Interviewer: What chemical problem does this site pose?

Designer: The target, a TGS domain-containing protein from Anaerolineae, mixes greasy patches with charged side chains and exposed strand backbone. A binder has to cover the former while finding polar partners for the rest. All structures and outcomes here are computed predictions, with no assay behind them.

Interviewer: The target sequence is MRFLEVHLTLHGILRDYLPRPAKGKTTLTLPEGATIEDVCEQLKIKQTVSAAVGGVQVENNHVLQDGDEVQMFRMIGGG

The starting binder, a nanobody, is DVQLQASGGGSVQAGGSLRLSCVASQNISKFNPMGWYRQVPGSQRERVALIRDDITDYAGSVEGRFTISRDNAKNSIYLQMNNLKPEDSAVYYCRAEIYLSYWGQGTQVTVSS

Folding the sequences together gives this model.
Amino acid sequence: MRFLEVHLTLHGILRDYLPRPAKGKTTLTLPEGATIEDVCEQLKIKQTVSAAVGGVQVENNHVLQDGDEVQMFRMIGGG
Amino acid sequence: DVQLQASGGGSVQAGGSLRLSCVASQNISKFNPMGWYRQVPGSQRERVALIRDDITDYAGSVEGRFTISRDNAKNSIYLQMNNLKPEDSAVYYCRAEIYLSYWGQGTQVTVSS
């Protein structure tokens, strides 16, 4: 498998990185081996985020798998 | 606004071939990936083939039989389907992604025994 799909939910102000009809949710296609940081790069999210996969907090270098449920939150004040 | 028009479906006997086309209303070079999905009524939509930056990926059930291709000059992607089987019968949808997925309206493929 050369690509994976993740089910992304952006919360709060991060929803502004997607078109309004998405309502903060999209299925995003990434190359195999992609990380949380790669999601941010693809969506042009330059601010620091907090991320969870399957409801478990992960670091931004966490490697994603096909079908992962990913949630992202803005970190205020800490960058 | 992105519009996708899928075509090329039809009825064919098992072992036959069909070529699906999907034309976009905009320059397709900005969509990464593009691909084909299929759905039988009552089932979930299944990923069939993707193309991103000339790298292709296929469902195991179609690998070796189906080929996805892209023609930027015609704003189109194609799915060449060879050695068709009755289980390939479905509505085939093209998809394009840029932040959000855009879908064509589908084209029916029916493969008879």
């Amino acid at each position: 498998m050369r690509f994976l799909e993740v089910h992304l939910t952006l919360h709060g102000i991060l929803r502004d990185y997607l078109p309004r009809p998405a309502k903060g949710k999209t299925t995003l296609t990434l190359p195999e081996g992609a990380t949380i940081e790669d999601v941010c790069e693809q969506l042009k999210i330059k601010q620091t985020v907090s991320a969870a996969v399957g409801g478990v907090q992960v670091e931004n270098n966490h490697v994603l798998q096909d079908g992962d449920e990913v949630q992202m939150f803005r970190m205020i004040g800490g960058g | 606004d992105v519009q996708l028009q899928a075509s090329g479906g039809g009825s064919v006997q098992a072992g036959g071939s069909l070529r699906l086309s999907c034309v976009a209303s905009q320059n397709i070079s900005k969509f990464n990936p593009m691909g084909w999905y299929r759905q039988v009524p009552g089932s979930q939509r299944e990923r069939v083939a993707l193309i991103r930056d000339d790298i292709t990926d296929y469902a195991g059930s179609v690998e070796g039989r189906f080929t996805i291709s892209r023609d930027n000059a015609k704003n189109s992607i194609y799915l060449q389907m060879n050695n068709l089987k009755p289980e390939d019968s479905a509505v085939y949808y093209c998809r394009a992604e840029i932040y959000l997925s855009y879908w064509g309206q589908g084209t029916q493929v029916t493969v008879s025994s």

Numbering runs sequentially along each chain. How do the two meet?

Designer: The binder's CDR2 loop covers target M1, R2 and F3, while CDR3 follows the target strand from T26 to T29 and reaches P19 and L43. Framework residues Y37 and R47 engage target E5.

Interviewer: Replacements are all in the binder, and the start is our running best. Is L50F with R52W harmful or helpful?

Designer: Harmful, the prediction says. Both original CDR2 residues rest on target F3, and R52 also hydrogen-bonds to target Q42 and the T29 backbone. The variant has no reliable pose, so I can't apportion blame.

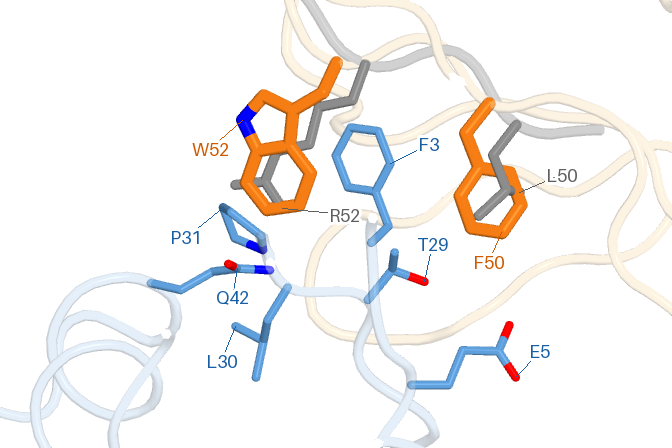
R52W and L50F beside target F3, T29 and Q42, with old side chains gray, new ones orange and target residues blue. The close-ups each come from a single predicted structure, whose polar contacts are dashed; the description keeps to bonds found in a majority of the models.

Interviewer: Following D57P and Y99F, how does the binder compare with the running best?

Designer: It's predicted to bind worse, with its placement uncertain. D57 in CDR2 hydrogen-bonds to the target's R2 backbone, which proline's side chain cannot do. Y99 in CDR3, lying against target P19 and L43, loses its hydroxyl.

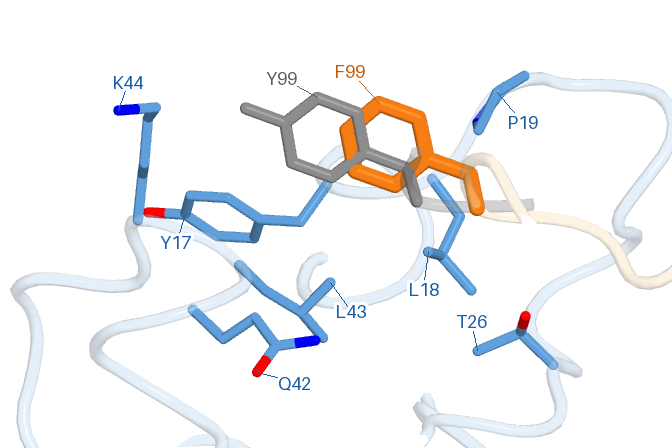
Y99F near target L18, P19 and L43.

Interviewer: With D57L and S101N, would you call it a stronger or weaker binder?

Designer: Weaker, by prediction, and no clear pose emerges. Leucine resembles aspartate in shape but lacks its hydrogen-bonding oxygens. S101 in CDR3 only grazes target T27, so I suspect position 57, without proof.

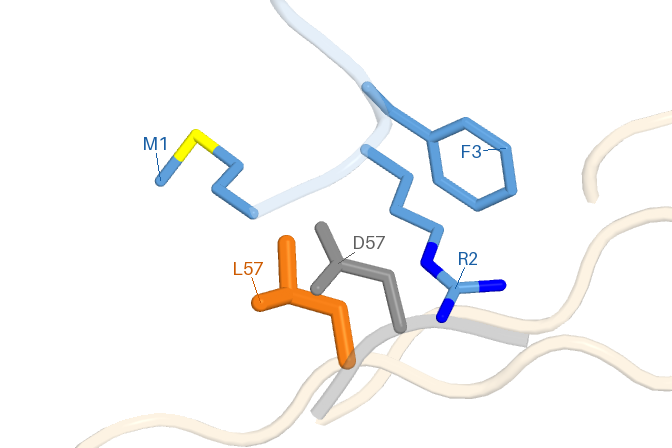
D57L beside target M1, R2 and F3.

Interviewer: Tell me plainly whether R52F with E97F helps or harms.

Designer: It harms predicted binding, leaving no trustworthy pose. E97 in CDR3 hydrogen-bonds to both the side chain and backbone of target T29. Two phenylalanines remove that polar chemistry along with R52's.

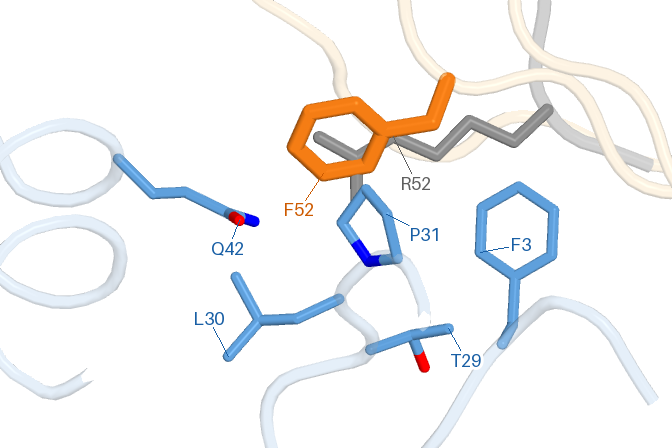
R52F near target F3, T29 and Q42.

Interviewer: Would I55G tighten or loosen the grip?

Designer: Loosen it, the model suggests. I55 in CDR2 leans on target R2 and F3. Glycine removes that cover and frees the loop; either could explain the uncertain placement.

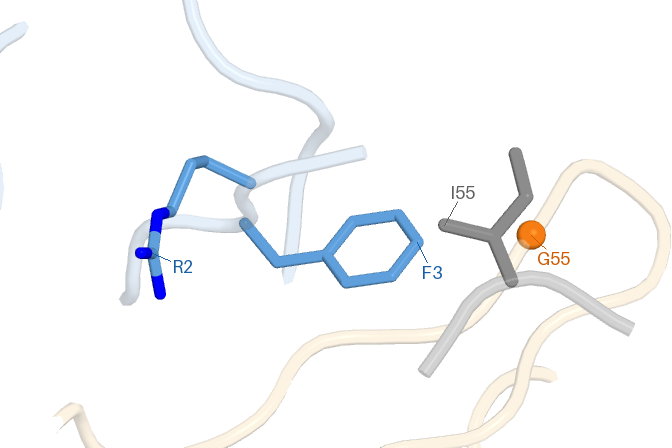
I55G beside target R2 and F3.

Interviewer: Can the I55L, D57S variant out-bind the running best?

Designer: No, it's predicted to fall short, without a dependable pose. Leucine stays greasy but branches differently, while serine shortens and neutralizes the side chain lying along target M1 to F3. Either might matter.

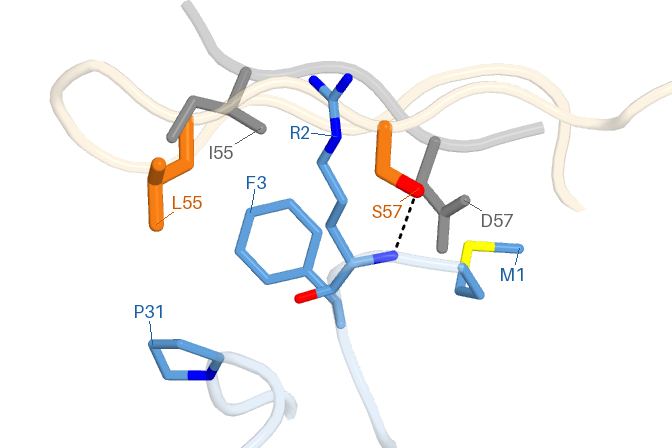
D57S and I55L near target M1, R2 and F3.

Interviewer: Is I55S with E97T harmful or helpful?

Designer: Harmful, apparently; the model can't place it firmly. Serine offers target F3 little hydrophobic surface, and threonine may be too short to reproduce E97's bonds to target T29.

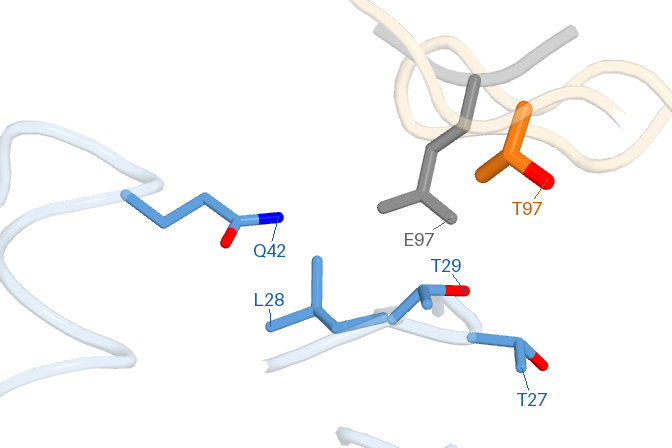
E97T beside target T27, L28 and T29.

Interviewer: Following L50F alone, how does binding compare?

Designer: It's predicted to be worse, with no settled pose. This isolates position 50. Leucine already fits against target F3, and I infer that a bulkier, rigid ring suits that space poorly.

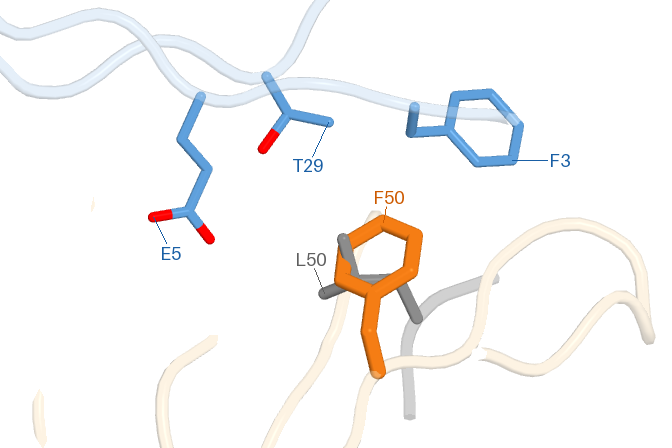
L50F near target F3, E5 and T29.

Interviewer: Would R95S with E97V give a stronger or weaker binder?

Designer: Much weaker, as computed, and its pose is unresolved. R95 in CDR3 forms a salt bridge with target E5 and hydrogen-bonds to target T29 and the T27 backbone. Shortening both residues probably strips too many polar partners from that strand.

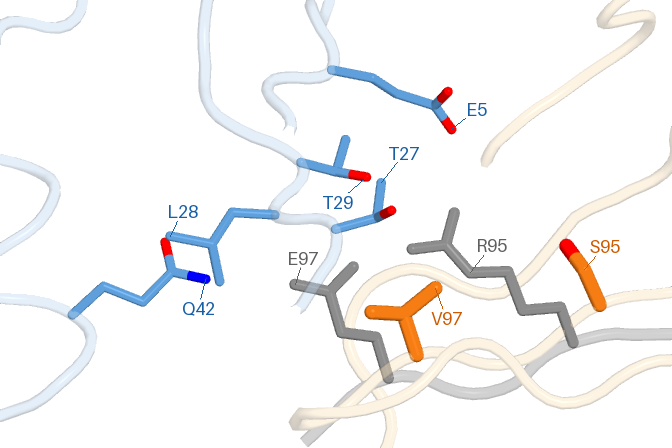
E97V and R95S near target E5, T27 and T29.

Interviewer: Does R52K with L100I help or harm?

Designer: It helps in the prediction, and becomes the running best. K52 stays on target F3 but gives up arginine's hydrogen bonds and its contact with target P31. I100 in CDR3 keeps target P19 and leaves A22. Those losses don't explain a gain, though they suggest R52's bonds are dispensable.

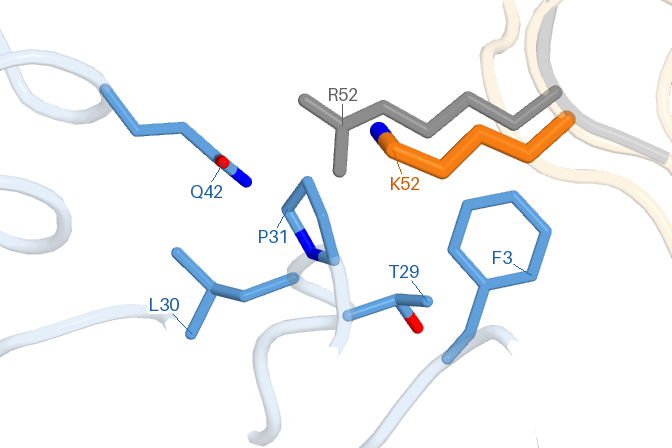
R52K near target F3, T29 and Q42.

Interviewer: From there, would D57N with S101L tighten or loosen the grip?

Designer: Loosen it greatly, the model says, with no credible pose. Asparagine drops D57's charge and swaps an accepting oxygen for a donor, which may suit the target's R2 backbone poorly. Leucine adds bulk where serine just brushes target T26 and T27.

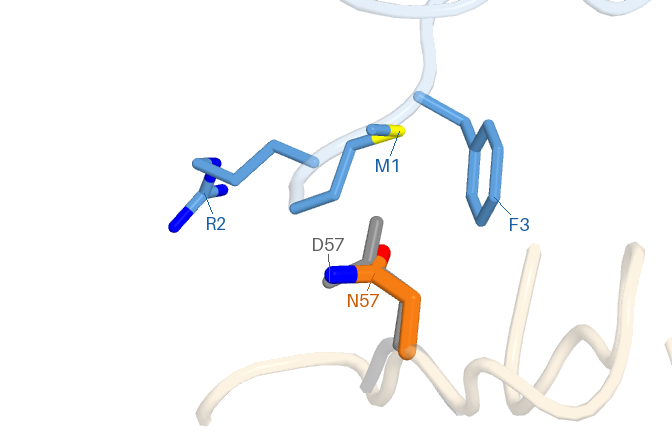
D57N beside target M1, R2 and F3.

Interviewer: Can the I55E, I100L variant out-bind the running best?

Designer: No, it's predicted to fall far short, and can't be placed reliably. Position 100, beside target P19, merely regains its original leucine. I suspect the charge introduced next to target F3, but the effects aren't separated.

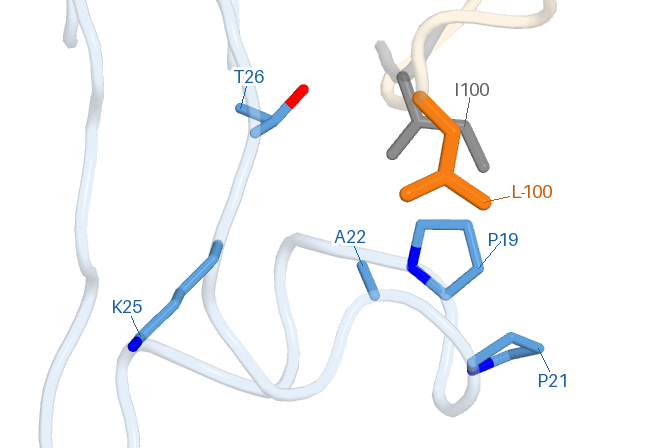
I100L near target P19 and A22.

Interviewer: Is S101G harmful or helpful?

Designer: Helpful, by prediction, so it joins the running best. Glycine only skims target T26, and binder R95 loses its salt bridge to target E5 and its hydrogen bond to target T29. Perhaps the loop settles more easily, but the contacts don't account for the gain.

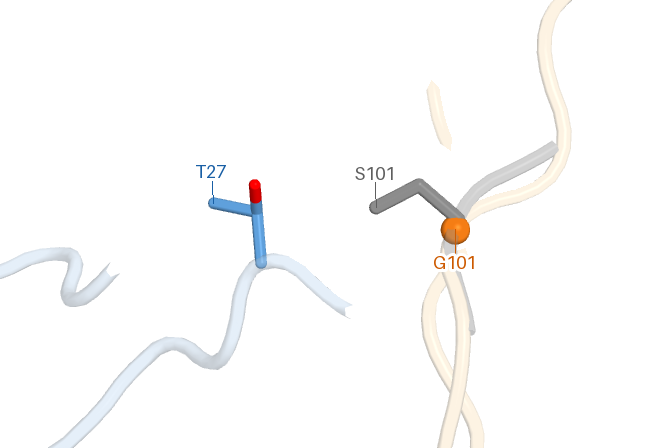
S101G near target T27.

Interviewer: Following K52W and I98D, how does the binder compare?

Designer: It's predicted to bind better, and both carry forward. W52 lies on target F3 and T29, as lysine does by now, plausibly covering them more broadly. Position 98 in CDR3 has no lasting target contact before or after. Binder T56 regains a backbone hydrogen bond to target R2, and Y99 gains contact with target L18. Neither replacement earns sole credit, but tryptophan's earlier setback may reflect its partner, L50F.

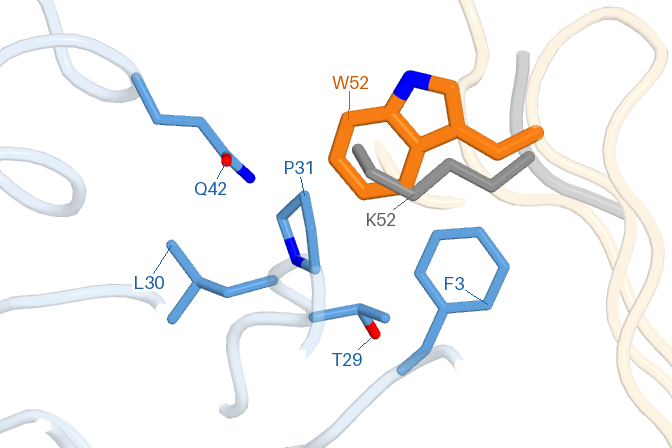
K52W near target F3, T29 and P31.

Interviewer: Would L50F with Y99F be stronger or weaker?

Designer: Far weaker, as modelled. F50 loses target F3 and only brushes target M1 and E5. The R47 salt bridge to target E5 goes, as does T56's bond to target R2. F99 keeps tyrosine's contacts and adds target K44, so position 50 looks the likelier cause.

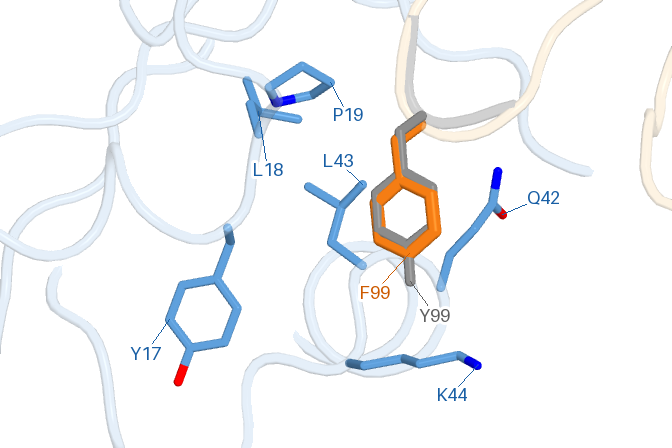
Y99F near target L18, L43 and K44.

Interviewer: Does L50F with G101P help or harm?

Designer: It harms predicted binding badly. F50 stays on target F3, proline grazes target T26 and T27, and R95 recovers its bond to target T29. But R47 again loses its bridge to target E5, and D57 loses target M1 and a bond to the F3 backbone. The ring may displace its neighbours, though proline also stiffens CDR3.

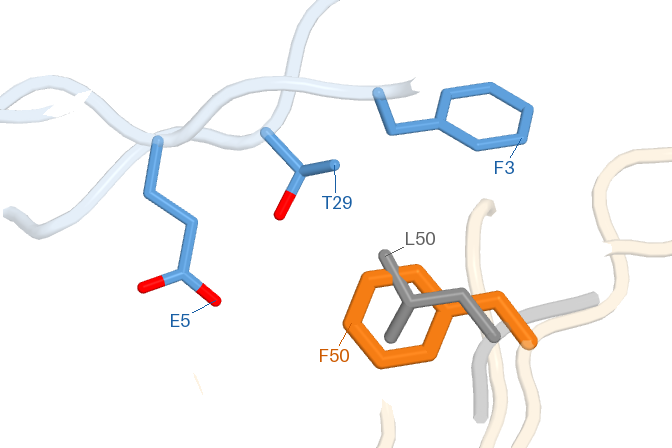
L50F beside target F3, E5 and T29.

Interviewer: Would D57E with Y99F tighten or loosen the grip?

Designer: Loosen it, according to the prediction. E57 preserves the bonds to the target's R2 and F3 backbone, while F99 keeps its contacts and adds target K44. The contacts leave this unexplained; glutamate's extra flexibility or the missing hydroxyl might cost something.

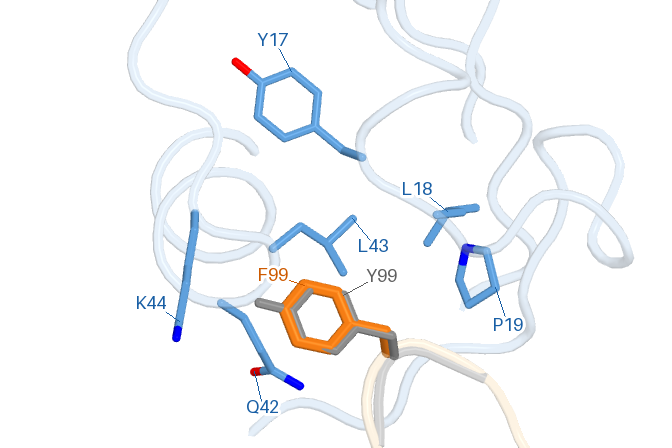
Y99F near target L18, L43 and K44.

Interviewer: Can I55E with I100L out-bind the present running best?

Designer: No, it falls far short in the model. E55 makes a salt bridge with target R2 but leaves F3, and T56's backbone bond to target R2 disappears. L100 touches target P19 just as isoleucine does. I infer that an exposed charge pair repays the lost hydrophobic cover poorly.

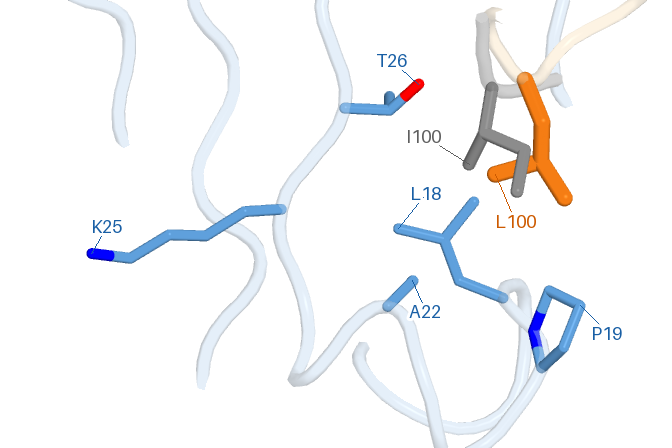
I100L near target L18, P19 and A22.

Interviewer: Which design comes out best overall?

Designer: The one carrying R52W, I98D, L100I and S101G. It's predicted to bind far better than the start, with a confidently modelled interface.

Its sequence is DVQLQASGGGSVQAGGSLRLSCVASQNISKFNPMGWYRQVPGSQRERVALIWDDITDYAGSVEGRFTISRDNAKNSIYLQMNNLKPEDSAVYYCRAEDYIGYWGQGTQVTVSS

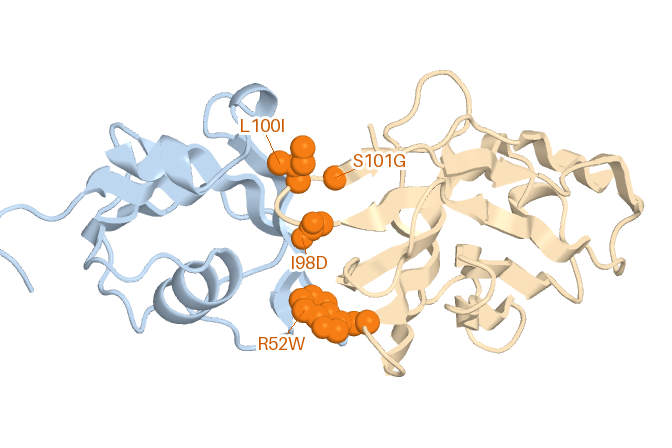
The final complex, with the target pale blue, the binder pale orange and side chains that differ from the start as orange spheres.

Interviewer: So what does this target want from a binder?

Designer: The predictions favor hydrophobic cover around target F3: leucine at 50, isoleucine at 55 and tryptophan at 52. Polar residues flank that patch, with D57 and the T56 backbone bonding to the target's first residues, Y37 to target E5, and R47 bridging target E5 and D66.

Along the other strand, they favor keeping R95 on the target's T27 backbone and E97 on T29, where P33 also rests. Y99 covers target L18 and L43, I100 meets target P19, and glycine suits 101. The evidence is firmest for 50, 55 and 101, each also changed alone.

They argue against phenylalanine at 50 and a small or charged residue at 55. Every variant replacing D57, R95, E97 or Y99 also scores lower in the predictions, though always alongside a second replacement. Above all, avoid buying a new contact at the expense of the packing on target F3 and the polar bonds around it.